Q: The target is a nuclear transport factor 2 family protein from Lachnoclostridium.

Target sequence: MLHTFIKDYYNTISFDRVEEWKEEALRDFFVRNAILFEYKDGIYHRKTIEEYVSEFTSLIKFHPECFEKGFQEKQVSVKIIENDIGMLVSSEYEKCYRISGKEIKEYGINNMSIVKEEGILKIACLIC

Starting minibinder: SELTEKEKEEIRKIVKKYLESNDIIIIQDIVDEASEKLPGADPRRIYEQVKQTIYSFLGVVFRR

Co-folded model of the target and the binder:
Amino acid sequence: MLHTFIKDYYNTISFDRVEEWKEEALRDFFVRNAILFEYKDGIYHRKTIEEYVSEFTSLIKFHPECFEKGFQEKQVSVKIIENDIGMLVSSEYEKCYRISGKEIKEYGINNMSIVKEEGILKIACLIC
Amino acid sequence: SELTEKEKEEIRKIVKKYLESNDIIIIQDIVDEASEKLPGADPRRIYEQVKQTIYSFLGVVFRR
């Protein structure tokens, strides 16, 4: 079910301790050739799922001080459009992490194009 | 367009104020105040500058 898929996505990207981060589990949400667009420095950067996950893993590994009490992405809302062409999701979320005793909160939107690959839901495109 | 040095300094003042006064930092609150004071600046660039400024004050040095 699509609502459960999105809930599981947020649970998978979240962790209470850096040792709990499992990059392979996040990769499994995406088709092999998924396309991601991440906004930074005035433009959207096109990334593969491998690049996206590797960058986050590197951040956790080399800057554990940014994750003193882990990292959370919590679903705030989900809007779904499902028709004959496919499934589109727009989900607002709250991102939380702690640096030097300060709790940092950010809000964002994940726009996802979702397909079924051999009966299994997968993200084909993520815009964030 | 890129933020000017004056705009970056205004953002630094705002960030410092929030860090000195709060244990919970909601980035959008800082961005909203900065956008009001810098109406000609691109909100997305303000957002990125706010984040970089917070990290700088908190001693985060990014490595590649």

A: Every structure and binding effect here is a computer prediction, not a measurement.

Q: The first candidate carries I25V, R44M and V61P. The binder's Ile25 pairs its backbone with target Glu103 and Lys105 and rests against Ile104. Arg44 touches target Tyr39 and hydrogen-bonds to Tyr44, while Val61's backbone bonds to target His63. What happens?

A: Predicted affinity is lower, so the starting design remains the template, the best so far. Val25 keeps the strand pairing but no longer reaches target Ile104, Met44 loses Tyr44, and Pro61 trades its hydrogen bond for packing. Any of these could contribute.

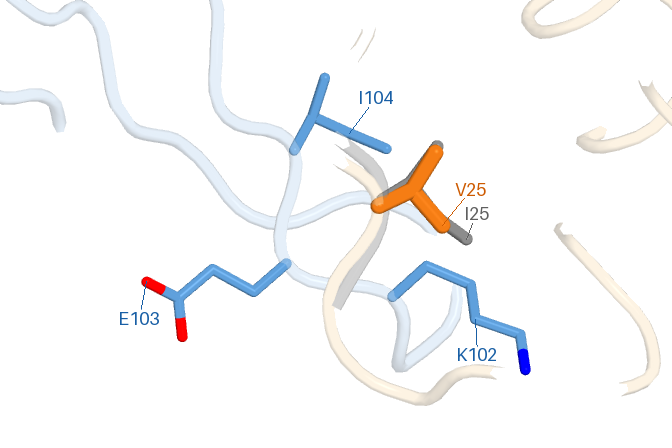
I25V near target Lys102, Glu103 and Ile104, with the old side chain gray, the new one orange and target residues blue. These views use one predicted model apiece and draw its polar contacts as dashes; the text counts only contacts that most of the models share.

Q: What about L19E, I25Y and R45N? Besides the strand position, these involve Leu19, whose backbone bonds to target Lys102, and Arg45, which grazes target Asp41.

A: They are predicted to weaken binding greatly. No reliable bound arrangement emerges, so the new contacts are unknown. Tyrosine may be too bulky beside the paired strand.

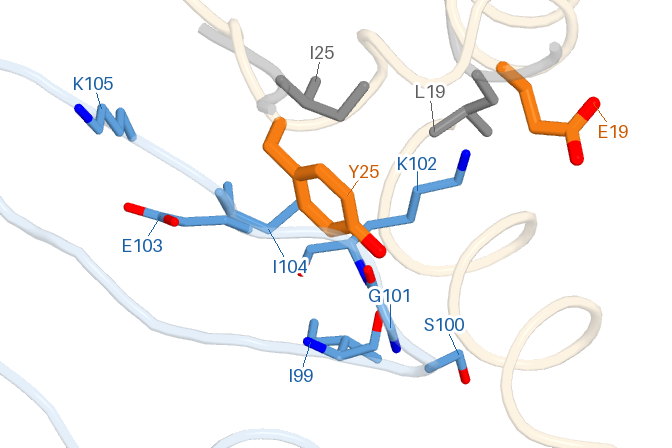
I25Y and L19E overlaid on the earlier design's pose, beside target residues Ile99 to Lys105.

Q: And D23G, I25F and F62L? Asp23 forms a salt bridge with target Lys102 and a backbone bond with Glu103; Phe62 lies against target Leu59 and His63.

A: Predicted affinity is far lower, and the binder's placement is again uncertain. An aromatic residue at 25 is the common thread, though flexible glycine could also loosen the approach to the strand.

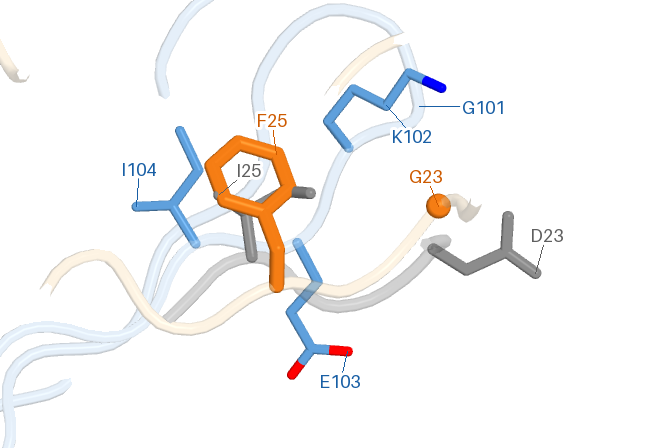
I25F and D23G beside target residues Gly101 to Ile104.

Q: Next come E48H, V61P and R63F. Glu48, in the binder's third helix, skims target Tyr39, Lys40 and Asp41. In the tail, Val61 and Arg63 make backbone bonds to target His63.

A: These are predicted to strengthen binding, and all three enter the template. Phe63 nestles among target Leu59, Cys66, Phe67, Tyr97 and Ile99, a greasy patch that plausibly suits a nonpolar ring. His48 meets target Lys40 and Asp41, and Pro61 leans on His63. The binder's Arg45 and Arg64 also engage target Asp41 and Glu38, respectively. No single replacement can claim the gain.

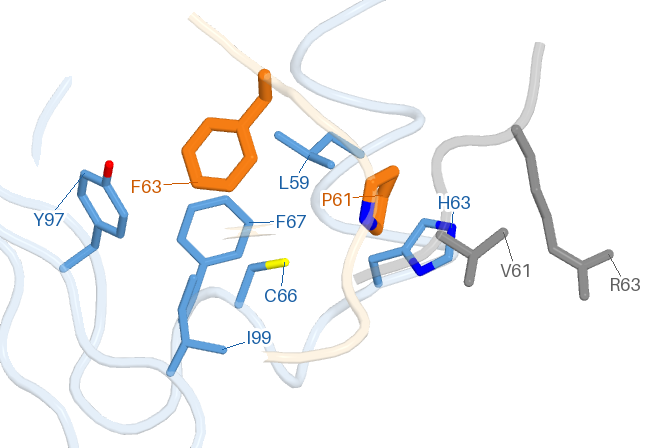
R63F and V61P near target Leu59, His63, Cys66, Phe67, Tyr97 and Ile99, with the old binder overlaid on the new pose.

Q: Suppose I25V and R44M return, now with Y47K. Ile25 and Arg44 still contact target Ile104 and Tyr44, respectively, and Tyr47 hydrogen-bonds to target Glu106.

A: Predicted affinity drops. Lys47 gains a salt bridge to target Glu106, and Val25 keeps Ile104 this time, but Met44 lacks the hydrogen bond and Asp23 loses its salt bridge. The contacts leave the cause unclear.

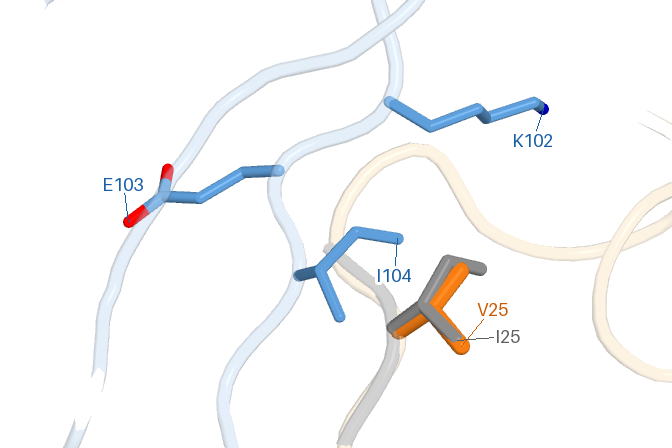
I25V beside target Lys102, Glu103 and Ile104.

Q: How do D23E, I26M and I27F fare? Asp23 pairs with target Lys102, Ile26 touches Lys105, and Ile27 sits against target Ile104 and Glu106 while bonding to the Lys105 backbone.

A: Predicted affinity is much lower. Glu23 misses the salt bridge, while Met26 and Phe27 keep the same partners. The ring at 27 may fit poorly, but the contacts hardly explain so large a fall.

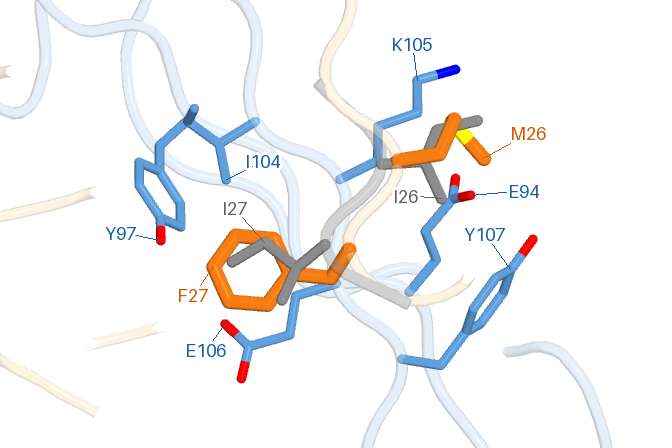
I27F and I26M near target Tyr97 and Ile104 to Tyr107.

Q: Consider N22Q, I26Y and R64Y. Asn22's backbone bonds to target Lys102, and Ile26 touches Lys105. Arg64 forms a salt bridge with target Glu38 and hydrogen bonds with Tyr93 and Lys95.

A: The combination is predicted to weaken binding. Gln22 and Tyr26 preserve their contacts, but Tyr64 leaves that polar network for target Lys40, which may loosen the tail.

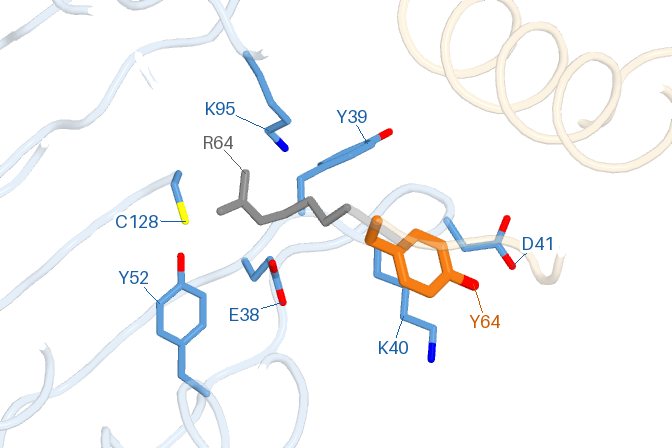
R64Y among target Glu38, Lys40, Lys95 and Cys128.

Q: What of R44F, K51R and Y55M? Arg44 bonds to target Tyr44, and Lys51 pairs with target Glu106 near Lys95. Tyr55 hydrogen-bonds to target Tyr97 and touches Ile99.

A: Predicted affinity is lower. Arg51 keeps the salt bridge, but Phe44 and Met55 make no hydrogen bonds to the target, and His48 loses its packing. A looser grip along this helix is a possible reason.

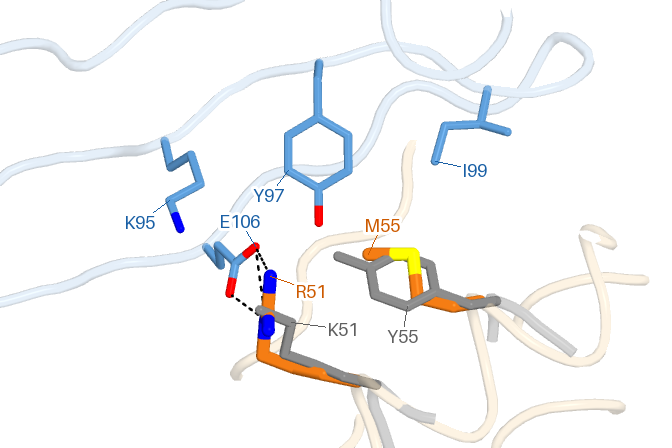
K51R and Y55M near target Lys95, Tyr97, Ile99 and Glu106.

Q: Another candidate has L19I, I27L and R44E, where the old residues contact target Lys102, Ile104 and Tyr44, respectively.

A: Binding is predicted to weaken. Ile19 keeps its backbone bond, Glu44 touches only target Tyr39, and Leu27 loses Ile104. Leucine matches isoleucine in size, so branching may matter at 27.

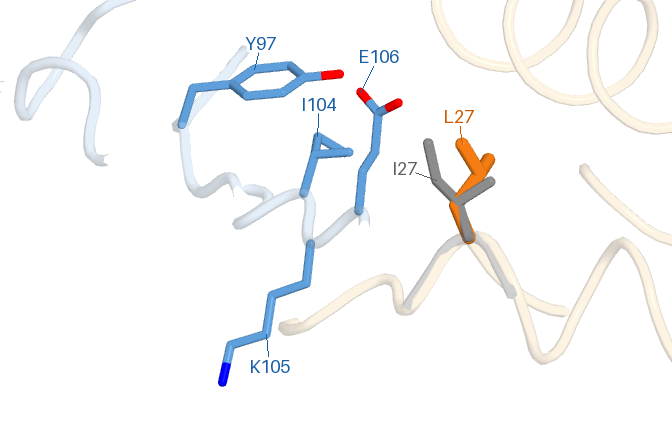
I27L beside target Tyr97, Ile104, Lys105 and Glu106.

Q: What follows from K51Q, F63A and R64N? Lys51 pairs with target Glu106, Phe63 occupies the hydrophobic patch, and Arg64 pairs with target Glu38.

A: Lower predicted affinity. Ala63 makes no lasting contact, Gln51 swaps a salt bridge for a hydrogen bond, and Asn64 shifts to target Lys40. Vacating the patch is a likely cost.

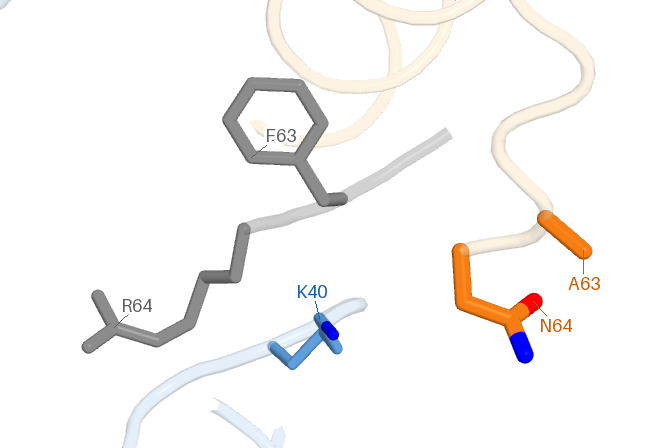
R64N and F63A near target Lys40, with the old binder overlaid on the new pose.

Q: And I27N, R44Y and Y55D? Ile27 rests on target Ile104, Arg44 bonds to target Tyr44, and Tyr55 contacts target Tyr97 and Ile99.

A: Predicted affinity falls sharply. The binder's new tyrosine keeps the hydrogen bond, but Asn27 loses target Ile104, and Asp55, though bonded to Tyr97, brings negative charge near Glu106. Lost nonpolar contact and repulsion could both contribute.

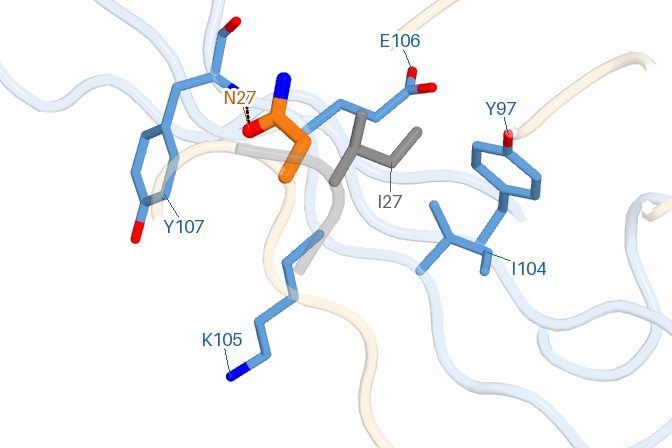
I27N near target Tyr97 and Ile104 to Tyr107.

Q: Take I25D, H48Y and I54M. Ile25 lies on target Ile104, which Ile54 only brushes, and His48 touches target Lys40 and Asp41.

A: These are predicted to weaken binding substantially. Asp25 gains a salt bridge to target Lys102 as Asp23 loses its own, and it abandons Ile104. Met54 reaches that isoleucine, while Tyr48 loses target Asp41. Charge seems a poor substitute for packing at 25.

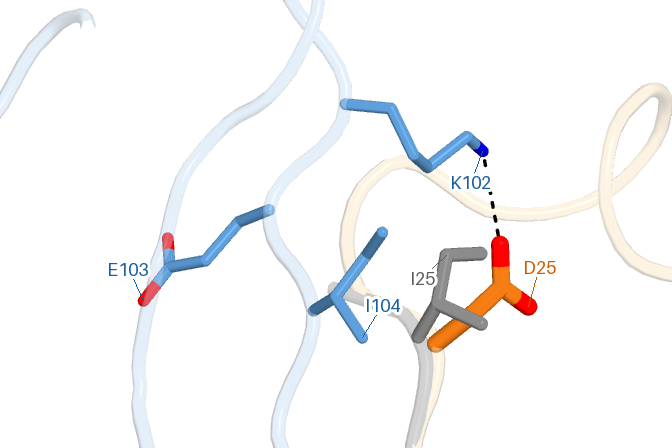
I25D beside target Lys102, Glu103 and Ile104.

Q: How about I25R, I27V and R64L? Both isoleucines flank target Ile104, and Arg64 pairs with target Glu38.

A: Predicted affinity is far lower. Arg25 still touches target Ile104 but may be repelled by Lys102, and Val27 falls short of Ile104. Leu64 turns toward the hydrophobic patch, giving up its polar partners.

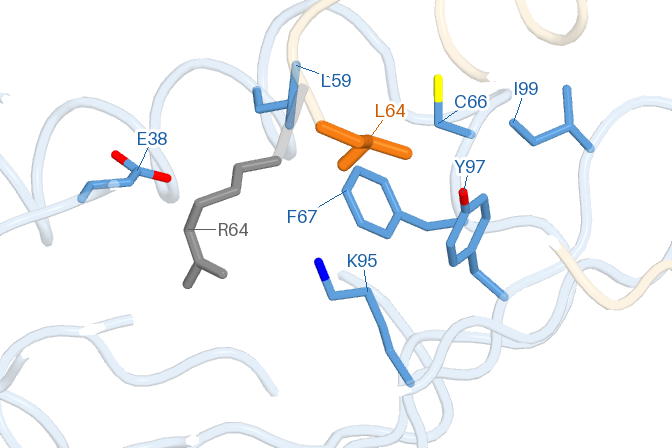
R64L with target Glu38, Leu59, Phe67, Lys95 and Tyr97.

Q: Next are I26Y, Y47K and F62I. The old residues contact target Lys105, Glu106 and Lys40, respectively.

A: Binding is predicted to weaken. Tyr26 keeps its partner and Lys47 again pairs with target Glu106, but Ile62 finds no stable contact and Phe63 slips off target Ile99. The extra salt bridge may not offset a less settled tail.

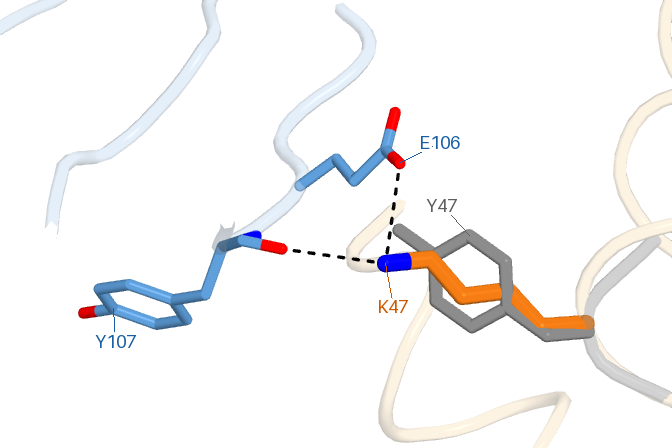
Y47K beside target Glu106 and Tyr107.

Q: What do I24V, T53S and R64N do? Ile24 touches target Lys105, Thr53 has no regular partner, and Arg64 pairs with target Glu38.

A: Predicted affinity is about the same, and the template stands. Val24 keeps its contact, Ser53 makes none, and Asn64 hydrogen-bonds to target Glu38 and Lys95. A neutral polar residue apparently suffices at 64.

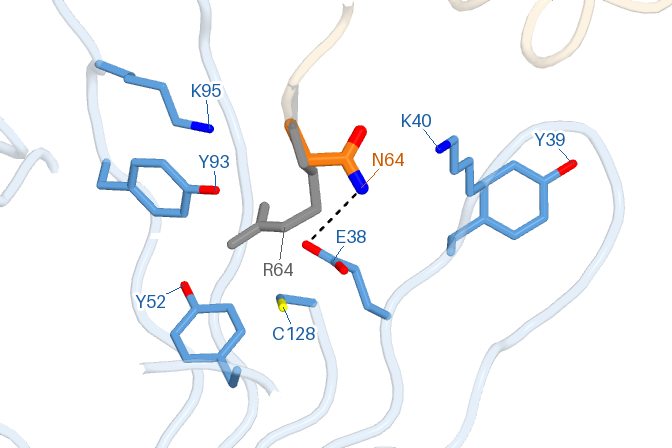
R64N among target Glu38, Tyr39, Tyr93, Lys95 and Cys128.

Q: And D23K, R44W and Y47R? Asp23 pairs with target Lys102, while Arg44 and Tyr47 hydrogen-bond to target Tyr44 and Glu106.

A: Predicted binding is essentially unchanged, so none is kept. All three of those interactions disappear, although Lys23 retains its backbone bond and Trp44 touches target Tyr39. They seem dispensable, which argues against blaming earlier declines on them alone.

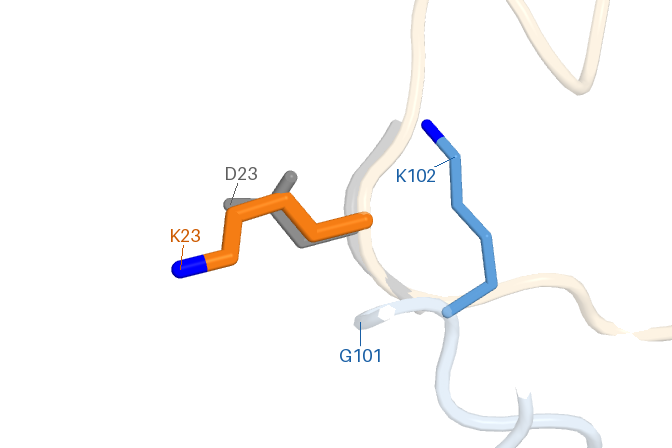
D23K beside target Gly101 and Lys102.

Q: Now I24V and R64N come with Y55H. Ile24 touches target Lys105, Arg64 pairs with Glu38, and Tyr55 both bonds to and packs against target Tyr97, also touching Ile99.

A: Predicted affinity is higher, and this becomes the template. His55 keeps only the hydrogen bond, Val24 stays on target Lys105, and Asn64 bonds to target Tyr39 and Lys95. The other two replacements were neutral alongside T53S, which points tentatively to His55, though the contacts do not show why.

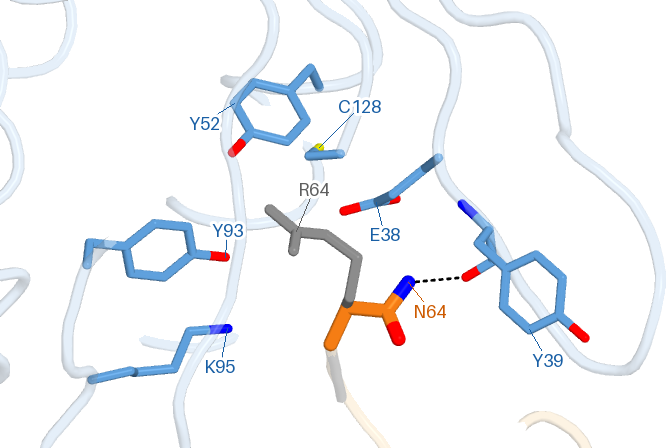
R64N near target Glu38, Tyr39, Tyr93, Lys95 and Cys128.

Q: What about K13R, Q28N and R44M? Lys13 and Gln28 have no consistent target contact; Arg44 touches target Tyr39 and Tyr44, bonding to the latter.

A: Predicted affinity holds level, and the template stays. Arg13 remains unengaged, Asn28 reaches target Tyr107, and Met44 touches both tyrosines without a hydrogen bond. Small gains and losses may cancel.

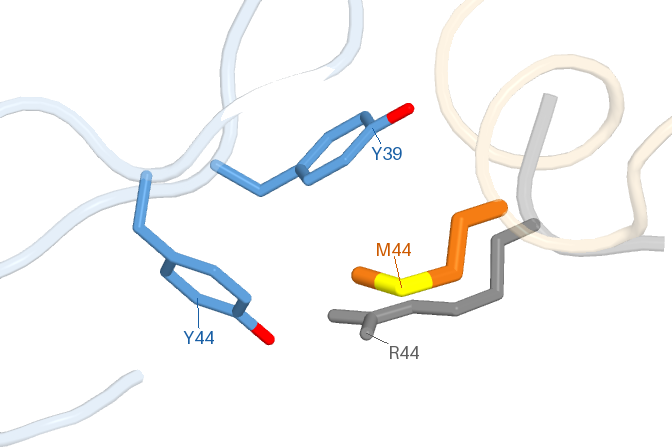
R44M beside target Tyr39 and Tyr44.

Q: And I27V, Y47R and F63Y? Ile27 rests on target Ile104, Tyr47 bonds to target Glu106, and Phe63 fills the hydrophobic patch.

A: They are predicted to weaken binding. Val27 loses target Ile104, Arg47 loses Glu106, and Tyr63 stays in the patch but misses Ile99. Since Y47R was tolerated earlier, poorer nonpolar packing is the likelier cause.

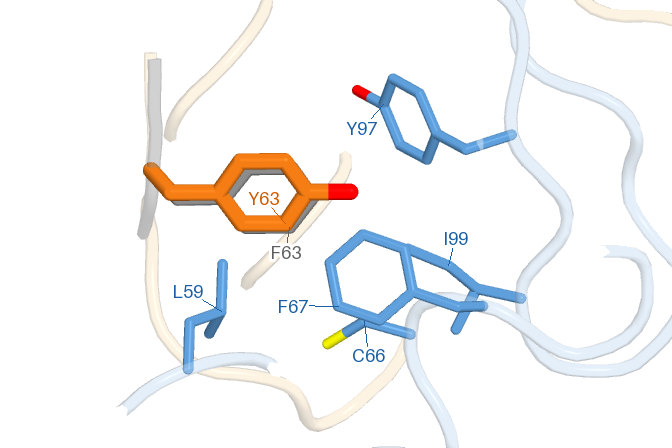
F63Y among target Leu59, Cys66, Phe67, Tyr97 and Ile99.

Q: Which design is best overall?

A: The template carrying I24V, E48H, Y55H, V61P, R63F and R64N. Its predicted affinity is far higher than the starting design's, and its interface is modelled with confidence.

Final sequence: SELTEKEKEEIRKIVKKYLESNDVIIIQDIVDEASEKLPGADPRRIYHQVKQTIHSFLGVPFFN

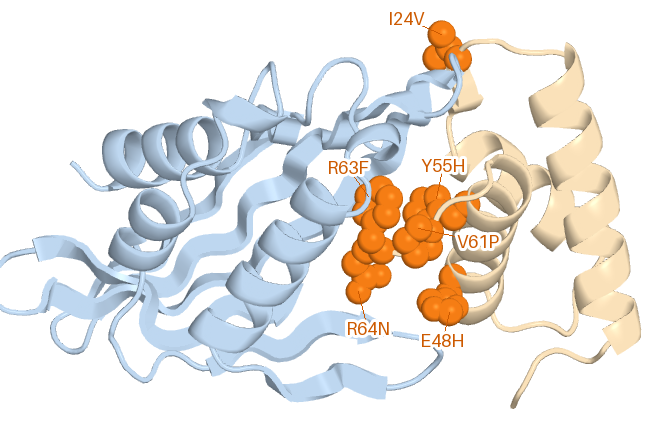
The final complex, with the target pale blue, the binder pale orange and side chains that differ from the start as orange spheres.

Q: What does this target want from a binder?

A: The predictions favor backbone pairing with target Glu103 and Lys105, with isoleucines at binder positions 25 and 27 against target Ile104. Every candidate altering either had lower predicted affinity, though always alongside other replacements. They also favor phenylalanine at 63, in the patch around target Phe67, Tyr97 and Ile99, preceded by Pro61 and Phe62.

Around these anchors, the preferred binder residues are His48 by target Lys40 and Asp41, Lys51 by Glu106, His55 by Tyr97, and a polar residue such as Asn64 by Glu38. Binder positions 23 and 44 appear more forgiving. The predictions discourage aromatic or charged residues at 25, reshaping 27, shrinking or hydroxylating 63, acid at 55, and trading nonpolar packing for an extra salt bridge.